# Mutating a minibinder on a helix-turn-helix protein

The surface covered by the binder was a patch of short helices and connecting loops on an HTH cro/C1-type domain-containing protein from Chloroflexia. It offered a mixture of aromatic rings, small polar groups and charged side chains. The 94-residue minibinder lay across it mainly with its second and fourth helices.

Target sequence: MTYLRIKELAEEQGLNITTFARKAELSYTTAHNLWHDRTDQLNRRTLDRAATALGVTVSDLFGGKPGVPQESDQGSDEGYTKRSGV

Starting binder sequence: SPLKKPAVAGLSPEAQALARRIVDVIEENMSGEPDINNREDVYDYVDEAGKKVAAAVRDADRALLDEIAERTGSQILQDVVWQAIEYWERLRKQ

The two are predicted to dock like this:
Amino acid sequence: MTYLRIKELAEEQGLNITTFARKAELSYTTAHNLWHDRTDQLNRRTLDRAATALGVTVSDLFGGKPGVPQESDQGSDEGYTKRSGV
Amino acid sequence: SPLKKPAVAGLSPEAQALARRIVDVIEENMSGEPDINNREDVYDYVDEAGKKVAAAVRDADRALLDEIAERTGSQILQDVVWQAIEYWERLRKQ
């Protein structure tokens, strides 16, 4: 559901992983993992640096549909929708 | 040295052979090791070594490059191979 848009945003500005890492003041390893969306553990400092480097807010770094309830399994048995996409 | 032989232990035999080729390319084309406490030095090293590795292993199996990057015990080799994959992908799109 949630994913990082770092590659898309950086490529729109003509950055690659190395120049993104340099601009965000992140280690190459951290920048690579952000670029490929390969880490589930993100700290606030890393997100702030990435957002600042890309000229966006931290919320802009993420993609996905808002507000869709996640059920553990077997679909919803609610009688009334709690969220709708409108 | 992060490029010493132990950095490639634990890879499949084919990945070990490719990793040794990669280390040889790095040692032949780079004039030393980066200062790991200097982020700019590491960026420059990884980018330059990555480019040279990508050119040298253009015919490599992508799965072996992935195995090396994910399983090497050397952080600098991992970063170099990761960056080499970026350049390697661009060469294939040309």

On the target, Ile17, Thr18, Ala21 and Arg22 lay along one helix, and Tyr28, Thr29, His32 and His36 along the next. Glu25, Leu26 and Ser27 formed the turn between them, with Arg38 and Arg49 nearby.

Every structure here was computed, and every verdict on binding came from a prediction of the interface, not from measurement. Each mutant was made from, and compared with, the best design so far, called the incumbent.

## 1. Q83E

Gln83, on binder helix 4, hydrogen-bonded to the target's Thr18 and Tyr28 and lay against the Tyr28 ring. Its replacement by glutamate was disfavored by the calculation. Glu83 made the same contacts, so they did not explain the result. A carboxylate may have been costlier than a neutral amide to remove from water.

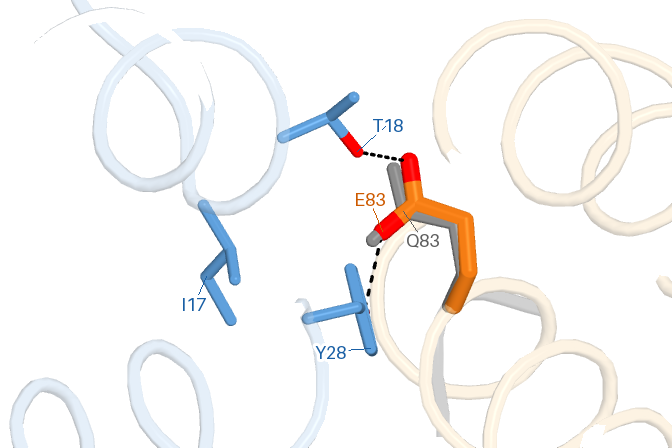
Q83E near the target's Ile17, Thr18 and Tyr28, with the old side chain in gray, the new one in orange and target residues in blue. Only one of the repeated predictions is pictured each time, with dashes for its possible hydrogen bonds; a bond that most other predictions lack is treated as absent in the text.

## 2. D47L

Asp47, on binder helix 2, only grazed the target's Thr18. With leucine there, predicted affinity was lower. Leu47 brushed Thr18, Arg22 and Tyr28 without settling against any, while binder Gln83 lost its hydrogen bonds to Tyr28. The added hydrophobic bulk seemed to disturb its neighbors for little return.

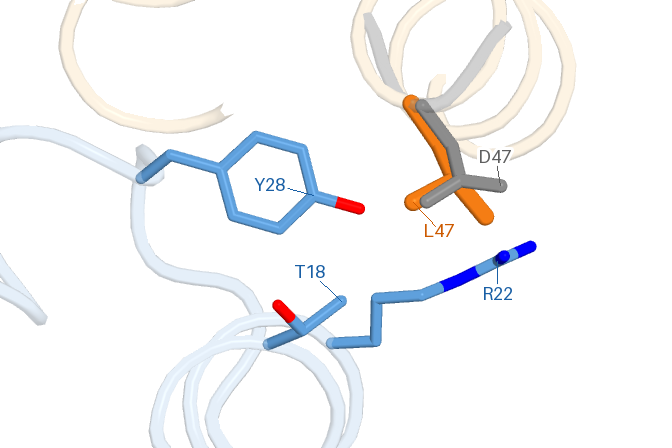
D47L beside the target's Thr18, Arg22 and Tyr28.

## 3. R39T

Arg39, on binder helix 2, rested against the target's Glu25, although it also lay near the like charge of target Arg49. The calculation strongly disfavored threonine, and no reliable complex emerged. A short, branched side chain probably could not reach Glu25.

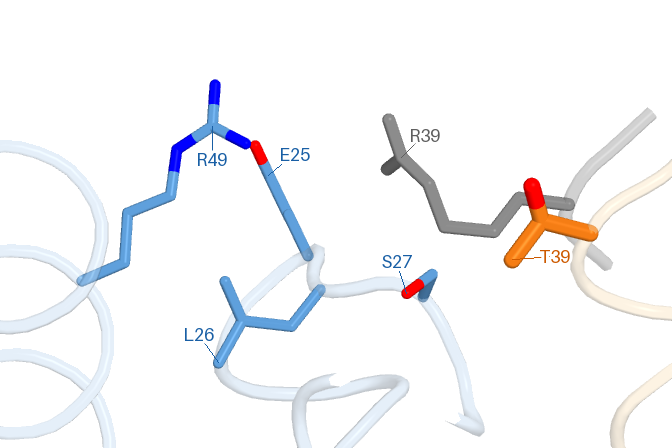
R39T with the target's Glu25, Leu26, Ser27 and Arg49.

## 4. R39D

The same binder arginine, between the target's Glu25 and Arg49, was changed to aspartate. Predicted affinity was far lower, and the binder's placement became uncertain. A negative charge might have suited Arg49, but it presumably repelled Glu25, and the long side chain was again missing.

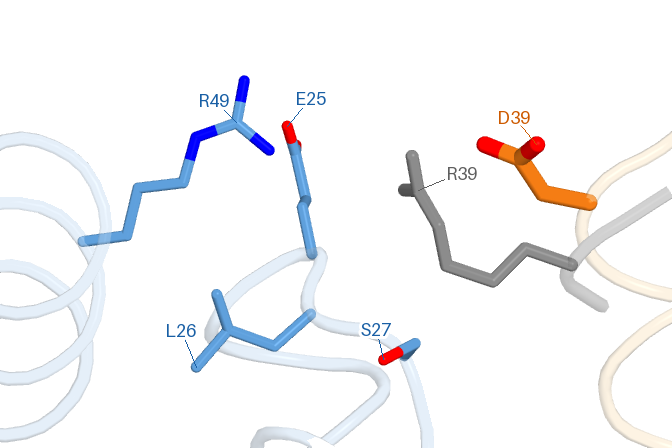
R39D with the target's Glu25, Leu26, Ser27 and Arg49.

## 5. E70P

Glu70, on binder helix 3, formed a salt bridge with the target's Arg38. Proline in its place was disfavored by the calculation. Pro70 had no lasting contact with the target, and binder Trp82 traded its contact with Tyr28 for one with Arg38. Both the lost charge pair and proline's tendency to distort helices were plausible causes.

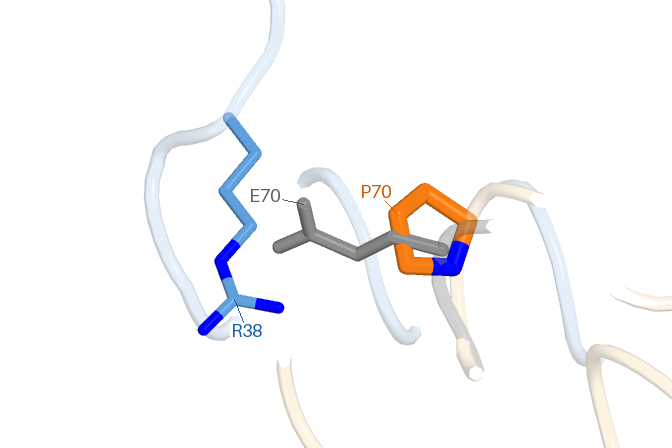
E70P opposite the target's Arg38.

## 6. R39N, E40Y, Q83M and R90Y

Binder Arg39 lay against the target's Glu25, Glu40 paired with its Arg22, Gln83 bonded to its Thr18 and Tyr28, and Arg90 skimmed its Asn16. Replacing all four lowered predicted affinity. Asn39, Tyr40 and Tyr90 found no stable partners, and Met83 touched Tyr28 without hydrogen bonding. The loss of polar interactions was a likely cause, though no single mutation could be blamed. A complex was still modelled without Arg39.

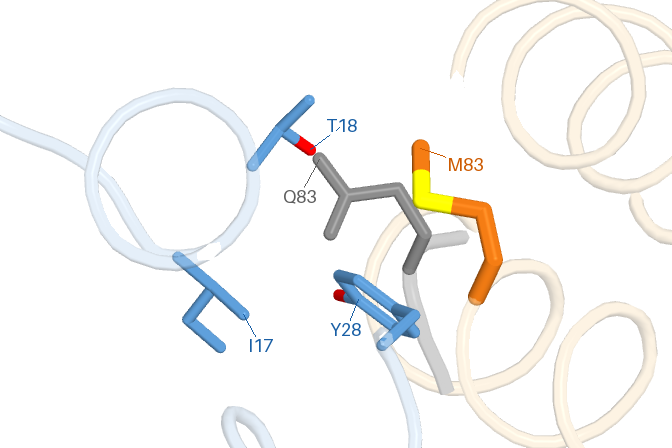
Q83M, one of the four mutations, near the target's Ile17, Thr18 and Tyr28.

## 7. D66E

Asp66, on binder helix 3, had no persistent contact with the target. Lengthening it to glutamate was favored by the calculation, and this mutant became the incumbent. Glu66 also stayed clear of the target. Elsewhere, binder Gln78 came to rest on target Thr29 and Asp79 bonded to its backbone, while Gln75 let go of it. The same shifts had occurred in mutants 2 and 6, so they hardly explained the gain. Glutamate's greater preference for helices may have helped.

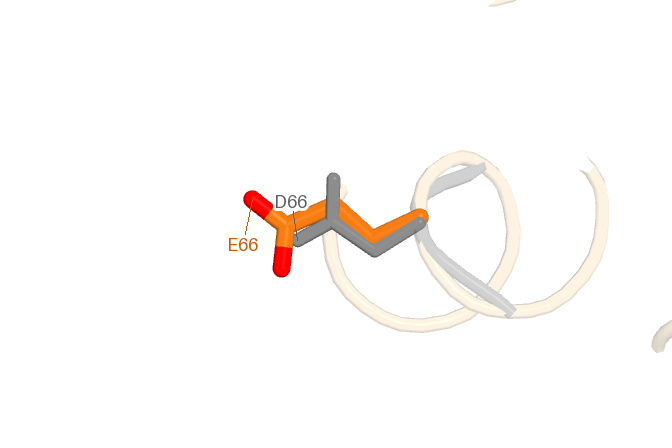
D66E, with no target residue close enough to be drawn.

## 8. W82F

Trp82, on binder helix 4, spread across the target's Tyr28, Thr29, His32 and Arg38. Phenylalanine gave a much lower predicted affinity. Phe82 retained only Thr29 and His32, and binder Gln83 lost a hydrogen bond to Tyr28. Although binder Tyr43 gained contact with Tyr28, the smaller ring at 82 apparently left that side of the site poorly covered.

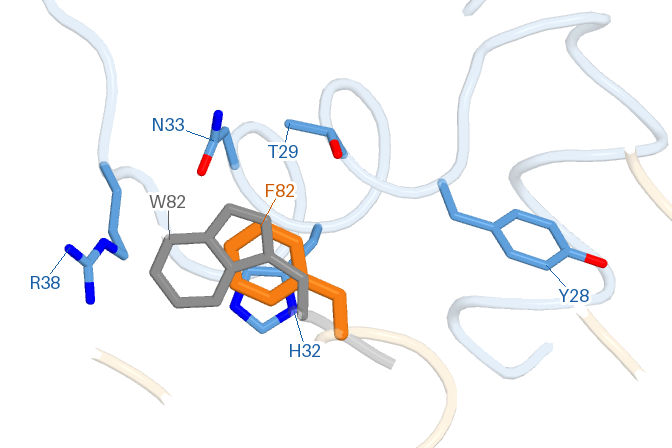
W82F among the target's Tyr28, Thr29, His32, Asn33 and Arg38.

## 9. N37T, Y43V, D44N and E86H

Binder Asn37 sat in a loop without a target partner. Tyr43 lay on the target's Ala21, Arg22 and Leu26 and bonded to the backbone of Ala21 and Leu26. Binder Asp44 paired with target Arg22, and Glu86 met Ile17, His32 and His36. The combined mutations were heavily disfavored by the calculation and yielded no dependable pose. Valine could supply neither tyrosine's ring nor its hydroxyl, making Y43V a suspect, but its effect was not isolated.

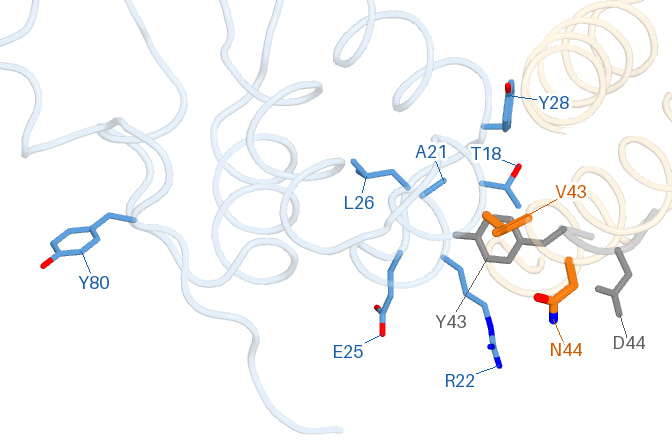
Y43V and D44N near the target's Thr18, Ala21, Arg22, Glu25, Leu26 and Tyr28.

## 10. D79E

Asp79, on binder helix 4, touched the target's Tyr28 and hydrogen-bonded to both the side chain and backbone of Thr29. With glutamate, predicted affinity fell sharply and the complex could not be modelled with confidence. Since the charge was unchanged, the extra methylene probably carried the carboxylate past its partners at the start of the target helix.

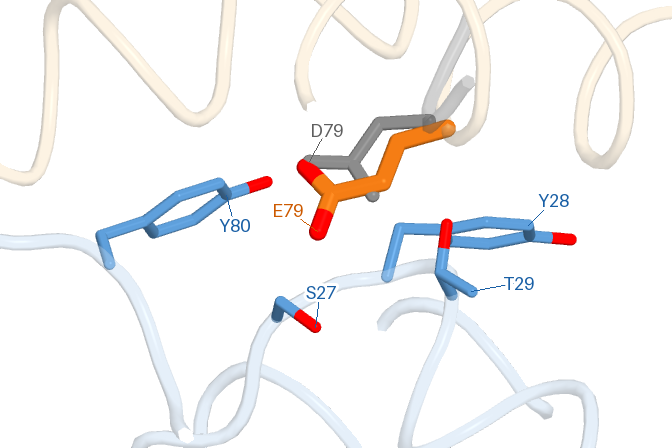
D79E at the target's Ser27, Tyr28 and Thr29.

## 11. R39D, E40D, Y43D and W82F

In the incumbent, binder Arg39 and Glu40 formed salt bridges with the target's Glu25 and Arg22, respectively. Tyr43 covered target Ala21, Arg22 and Leu26, and Trp82 spanned Tyr28, Thr29, His32 and Arg38. The calculation disfavored this mutant by a wide margin, leaving its position unresolved. R39D and W82F had each been very costly alone, so little could be learned about the other two mutations.

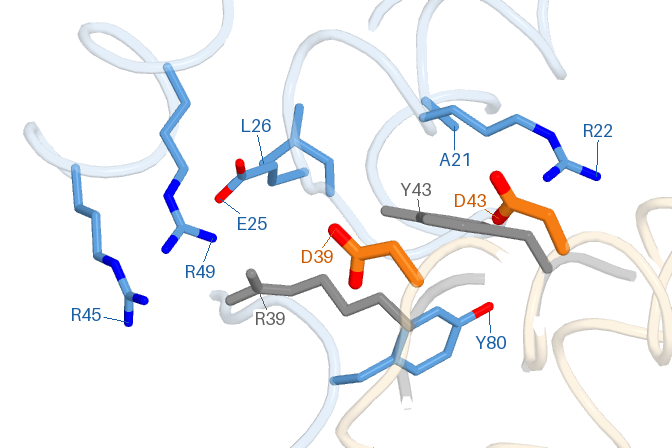
Y43D and R39D near the target's Ala21, Arg22, Glu25, Leu26, Arg45 and Arg49.

## 12. R39K, E40D, V46E and D79E

Binder Arg39 and Glu40 held their salt bridges to the target's Glu25 and Arg22, while Val46 and Asp79 flanked target Tyr28, with Asp79 also bonded to Thr29. Predicted affinity for the mutant was far lower, and no credible pose was found. D79E might have sufficed, and V46E also put a charge at a hydrophobic contact. Whether lysine could stand in for Arg39 remained open.

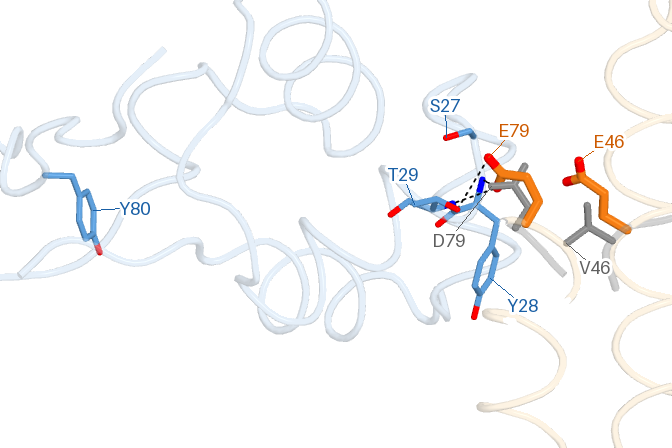
D79E and V46E around the target's Ser27, Tyr28 and Thr29.

## 13. E70L, Q75E, D79I and Q83E

Binder Glu70 paired with the target's Arg38, and Gln75 lightly touched its Ser27. Asp79 bonded to target Thr29, and Gln83 to Thr18 and Tyr28. This combination was strongly disfavored by the calculation, with no trustworthy complex to inspect. Leucine and isoleucine could not replace the carboxylates' polar interactions, and Q83E had already been disfavored alone, so several losses may have added up.

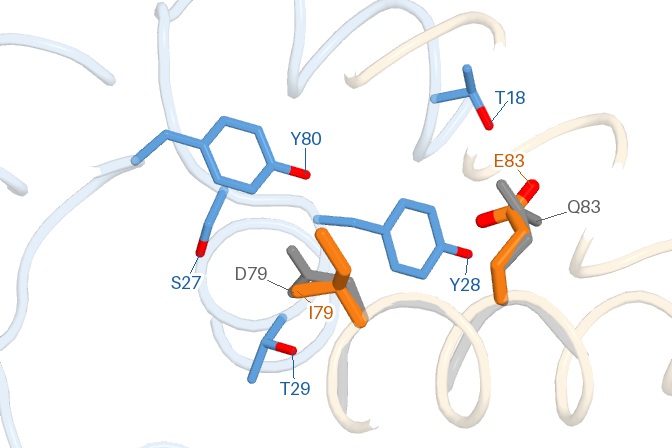
Q83E and D79I near the target's Thr18, Ser27, Tyr28 and Thr29.

## 14. E86D

Glu86, on binder helix 4, lay against the target's Ile17 and His32 and hydrogen-bonded to His32 and His36. Shortening it to aspartate raised predicted affinity, and the mutant took over as incumbent. Asp86 kept Ile17 and both histidine bonds, and it now touched and hydrogen-bonded to Tyr28. Binder Gln83 gave up its bonds to Thr18 and Tyr28. The shorter side chain appeared to place the carboxylate where the tyrosine and both histidines could share it.

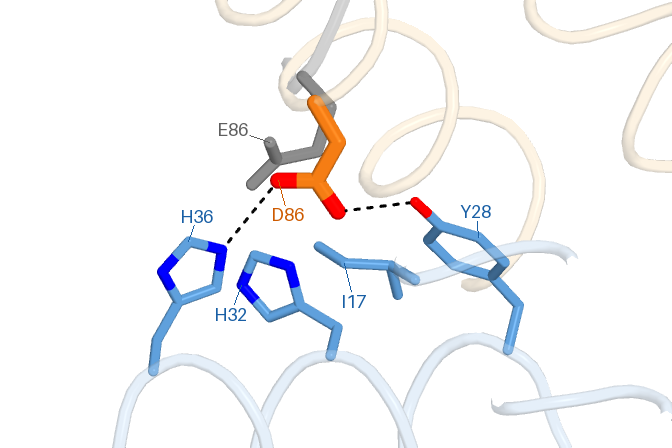
E86D among the target's Ile17, Tyr28, His32 and His36.

## 15. E14A

Glu14, on binder helix 1, lay away from the target. Alanine left predicted affinity essentially unchanged, and the incumbent was retained. Ala14 made no contact either, as expected for a helix-compatible substitution outside the interface.

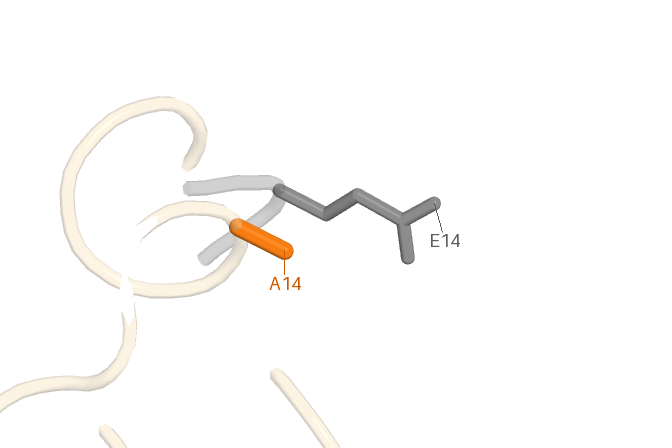
E14A, with no target residue near enough to appear.

## 16. R71K

Arg71, on binder helix 3, had no regular partner on the target. The calculation was indifferent to lysine, so the mutation was not kept. Lys71 preserved the charge and likewise stayed off the target, probably leaving the interface undisturbed.

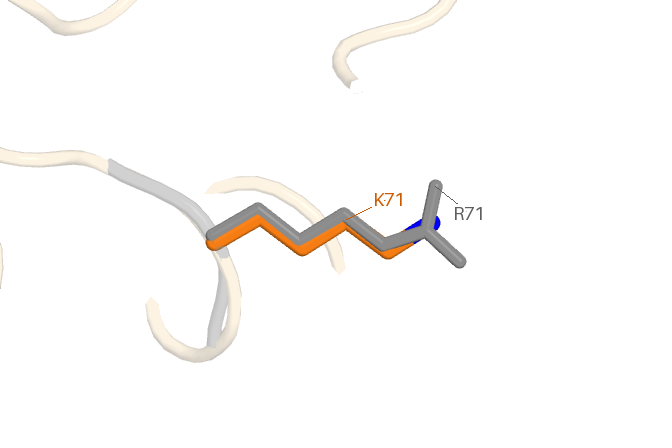
R71K, with no target residue within drawing range.

## 17. W82Y

Binder Trp82, still touching the target's Tyr28, Thr29, His32 and Arg38, was changed to tyrosine. Predicted affinity was about the same, and tryptophan stayed. Tyr82 lost Arg38 but, unlike phenylalanine in mutant 8, kept Tyr28. This suggested that reaching Tyr28 mattered more than reaching Arg38, although the two rings were tested in different incumbents.

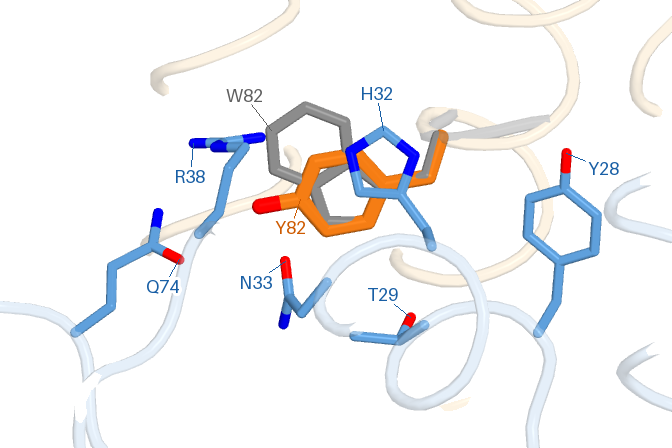
W82Y among the target's Tyr28, Thr29, His32, Asn33 and Arg38.

## 18. D79I

Binder Asp79, lying on the target's Tyr28 and bonded to Thr29, was replaced by isoleucine, this time alone. The calculation strongly disfavored the mutant and could not place it reliably. Isoleucine could not accept hydrogen bonds from Thr29. Together with D79E, this implied that the site required both a polar group and the right length.

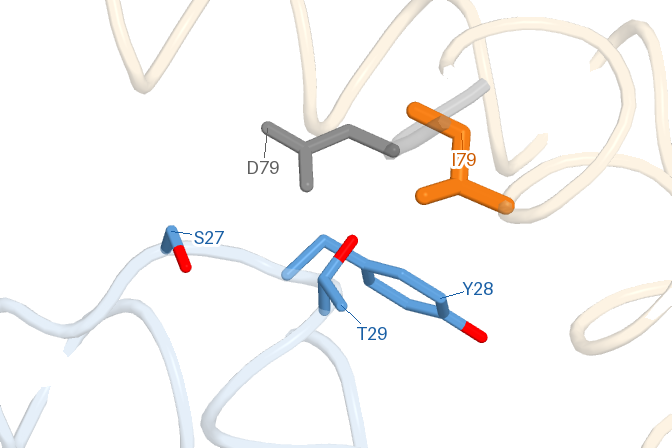
D79I at the target's Ser27, Tyr28 and Thr29.

## 19. I36E, D44N, Q83Y and R90W

Binder Ile36 lay in a loop off the interface, and Asp44 formed a salt bridge with the target's Arg22. Gln83 now merely rested on target Tyr28, while Arg90 grazed Asn16 and Thr18. With all four mutations, predicted affinity was higher, and the mutant became the incumbent. Asn44 held Arg22 by a hydrogen bond, Tyr83 lay against Tyr28, and neither Glu36 nor Trp90 engaged the target. An aromatic ring may have suited position 83 once Asp86 supplied the bond to Tyr28, but the gain could be credited only to the set.

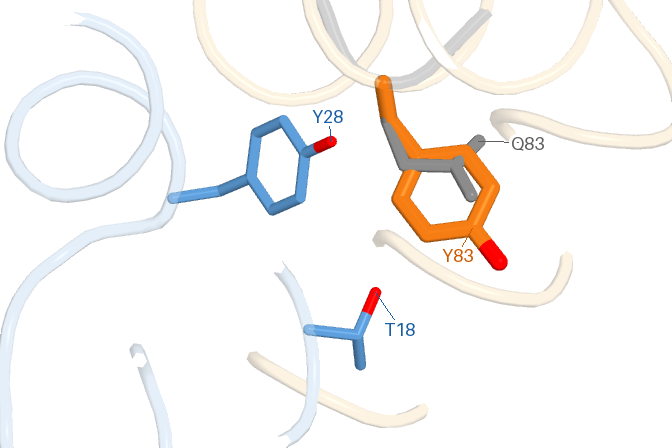
Q83Y, one of the four mutations, beside the target's Thr18 and Tyr28.

## The resulting design

Mutant 19 was the best design overall, carrying I36E, D44N, D66E, Q83Y, E86D and R90W. Its interface was modelled with confidence, and its predicted affinity was far higher than that of the starting binder.

Final binder sequence: SPLKKPAVAGLSPEAQALARRIVDVIEENMSGEPDENNREDVYNYVDEAGKKVAAAVRDADRALLEEIAERTGSQILQDVVWYAIDYWEWLRKQ

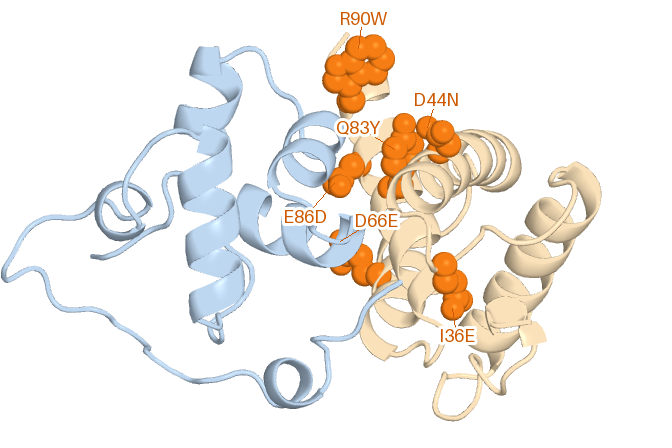
The final complex, with the target in pale blue, the binder in pale orange and side chains that differ from the start as orange spheres.

## What the target asked of a binder

The predictions favored a binder that surrounded the target's Tyr28, using Val46, Asp79, Trp82, Tyr83 and Asp86. Two short carboxylates on helix 4 stood out: Asp79 for target Thr29, and Asp86 for Tyr28, His32 and His36. Aspartate was preferred to glutamate at both. Between them, position 82 called for tryptophan or tyrosine, and position 83 accommodated neutral glutamine or tyrosine.

On binder helix 2, the predictions favored a long, positive Arg39 against target Glu25, despite the nearby Arg49. Tyr43 covered the target's Ala21, Arg22 and Leu26, though it was never mutated alone. Binder Glu40 and Asn44 engaged target Arg22, and Glu70 on helix 3 paired with Arg38. Away from the interface, glutamate was preferred at binder position 66.

The binder substitutions to avoid, by these predictions, were threonine or aspartate at 39, leucine at 47, proline at 70, a longer or nonpolar side chain at 79, phenylalanine at 82 and a negative charge at 83. Preserving charge or aromatic character was not enough when the side chain's reach no longer matched the target.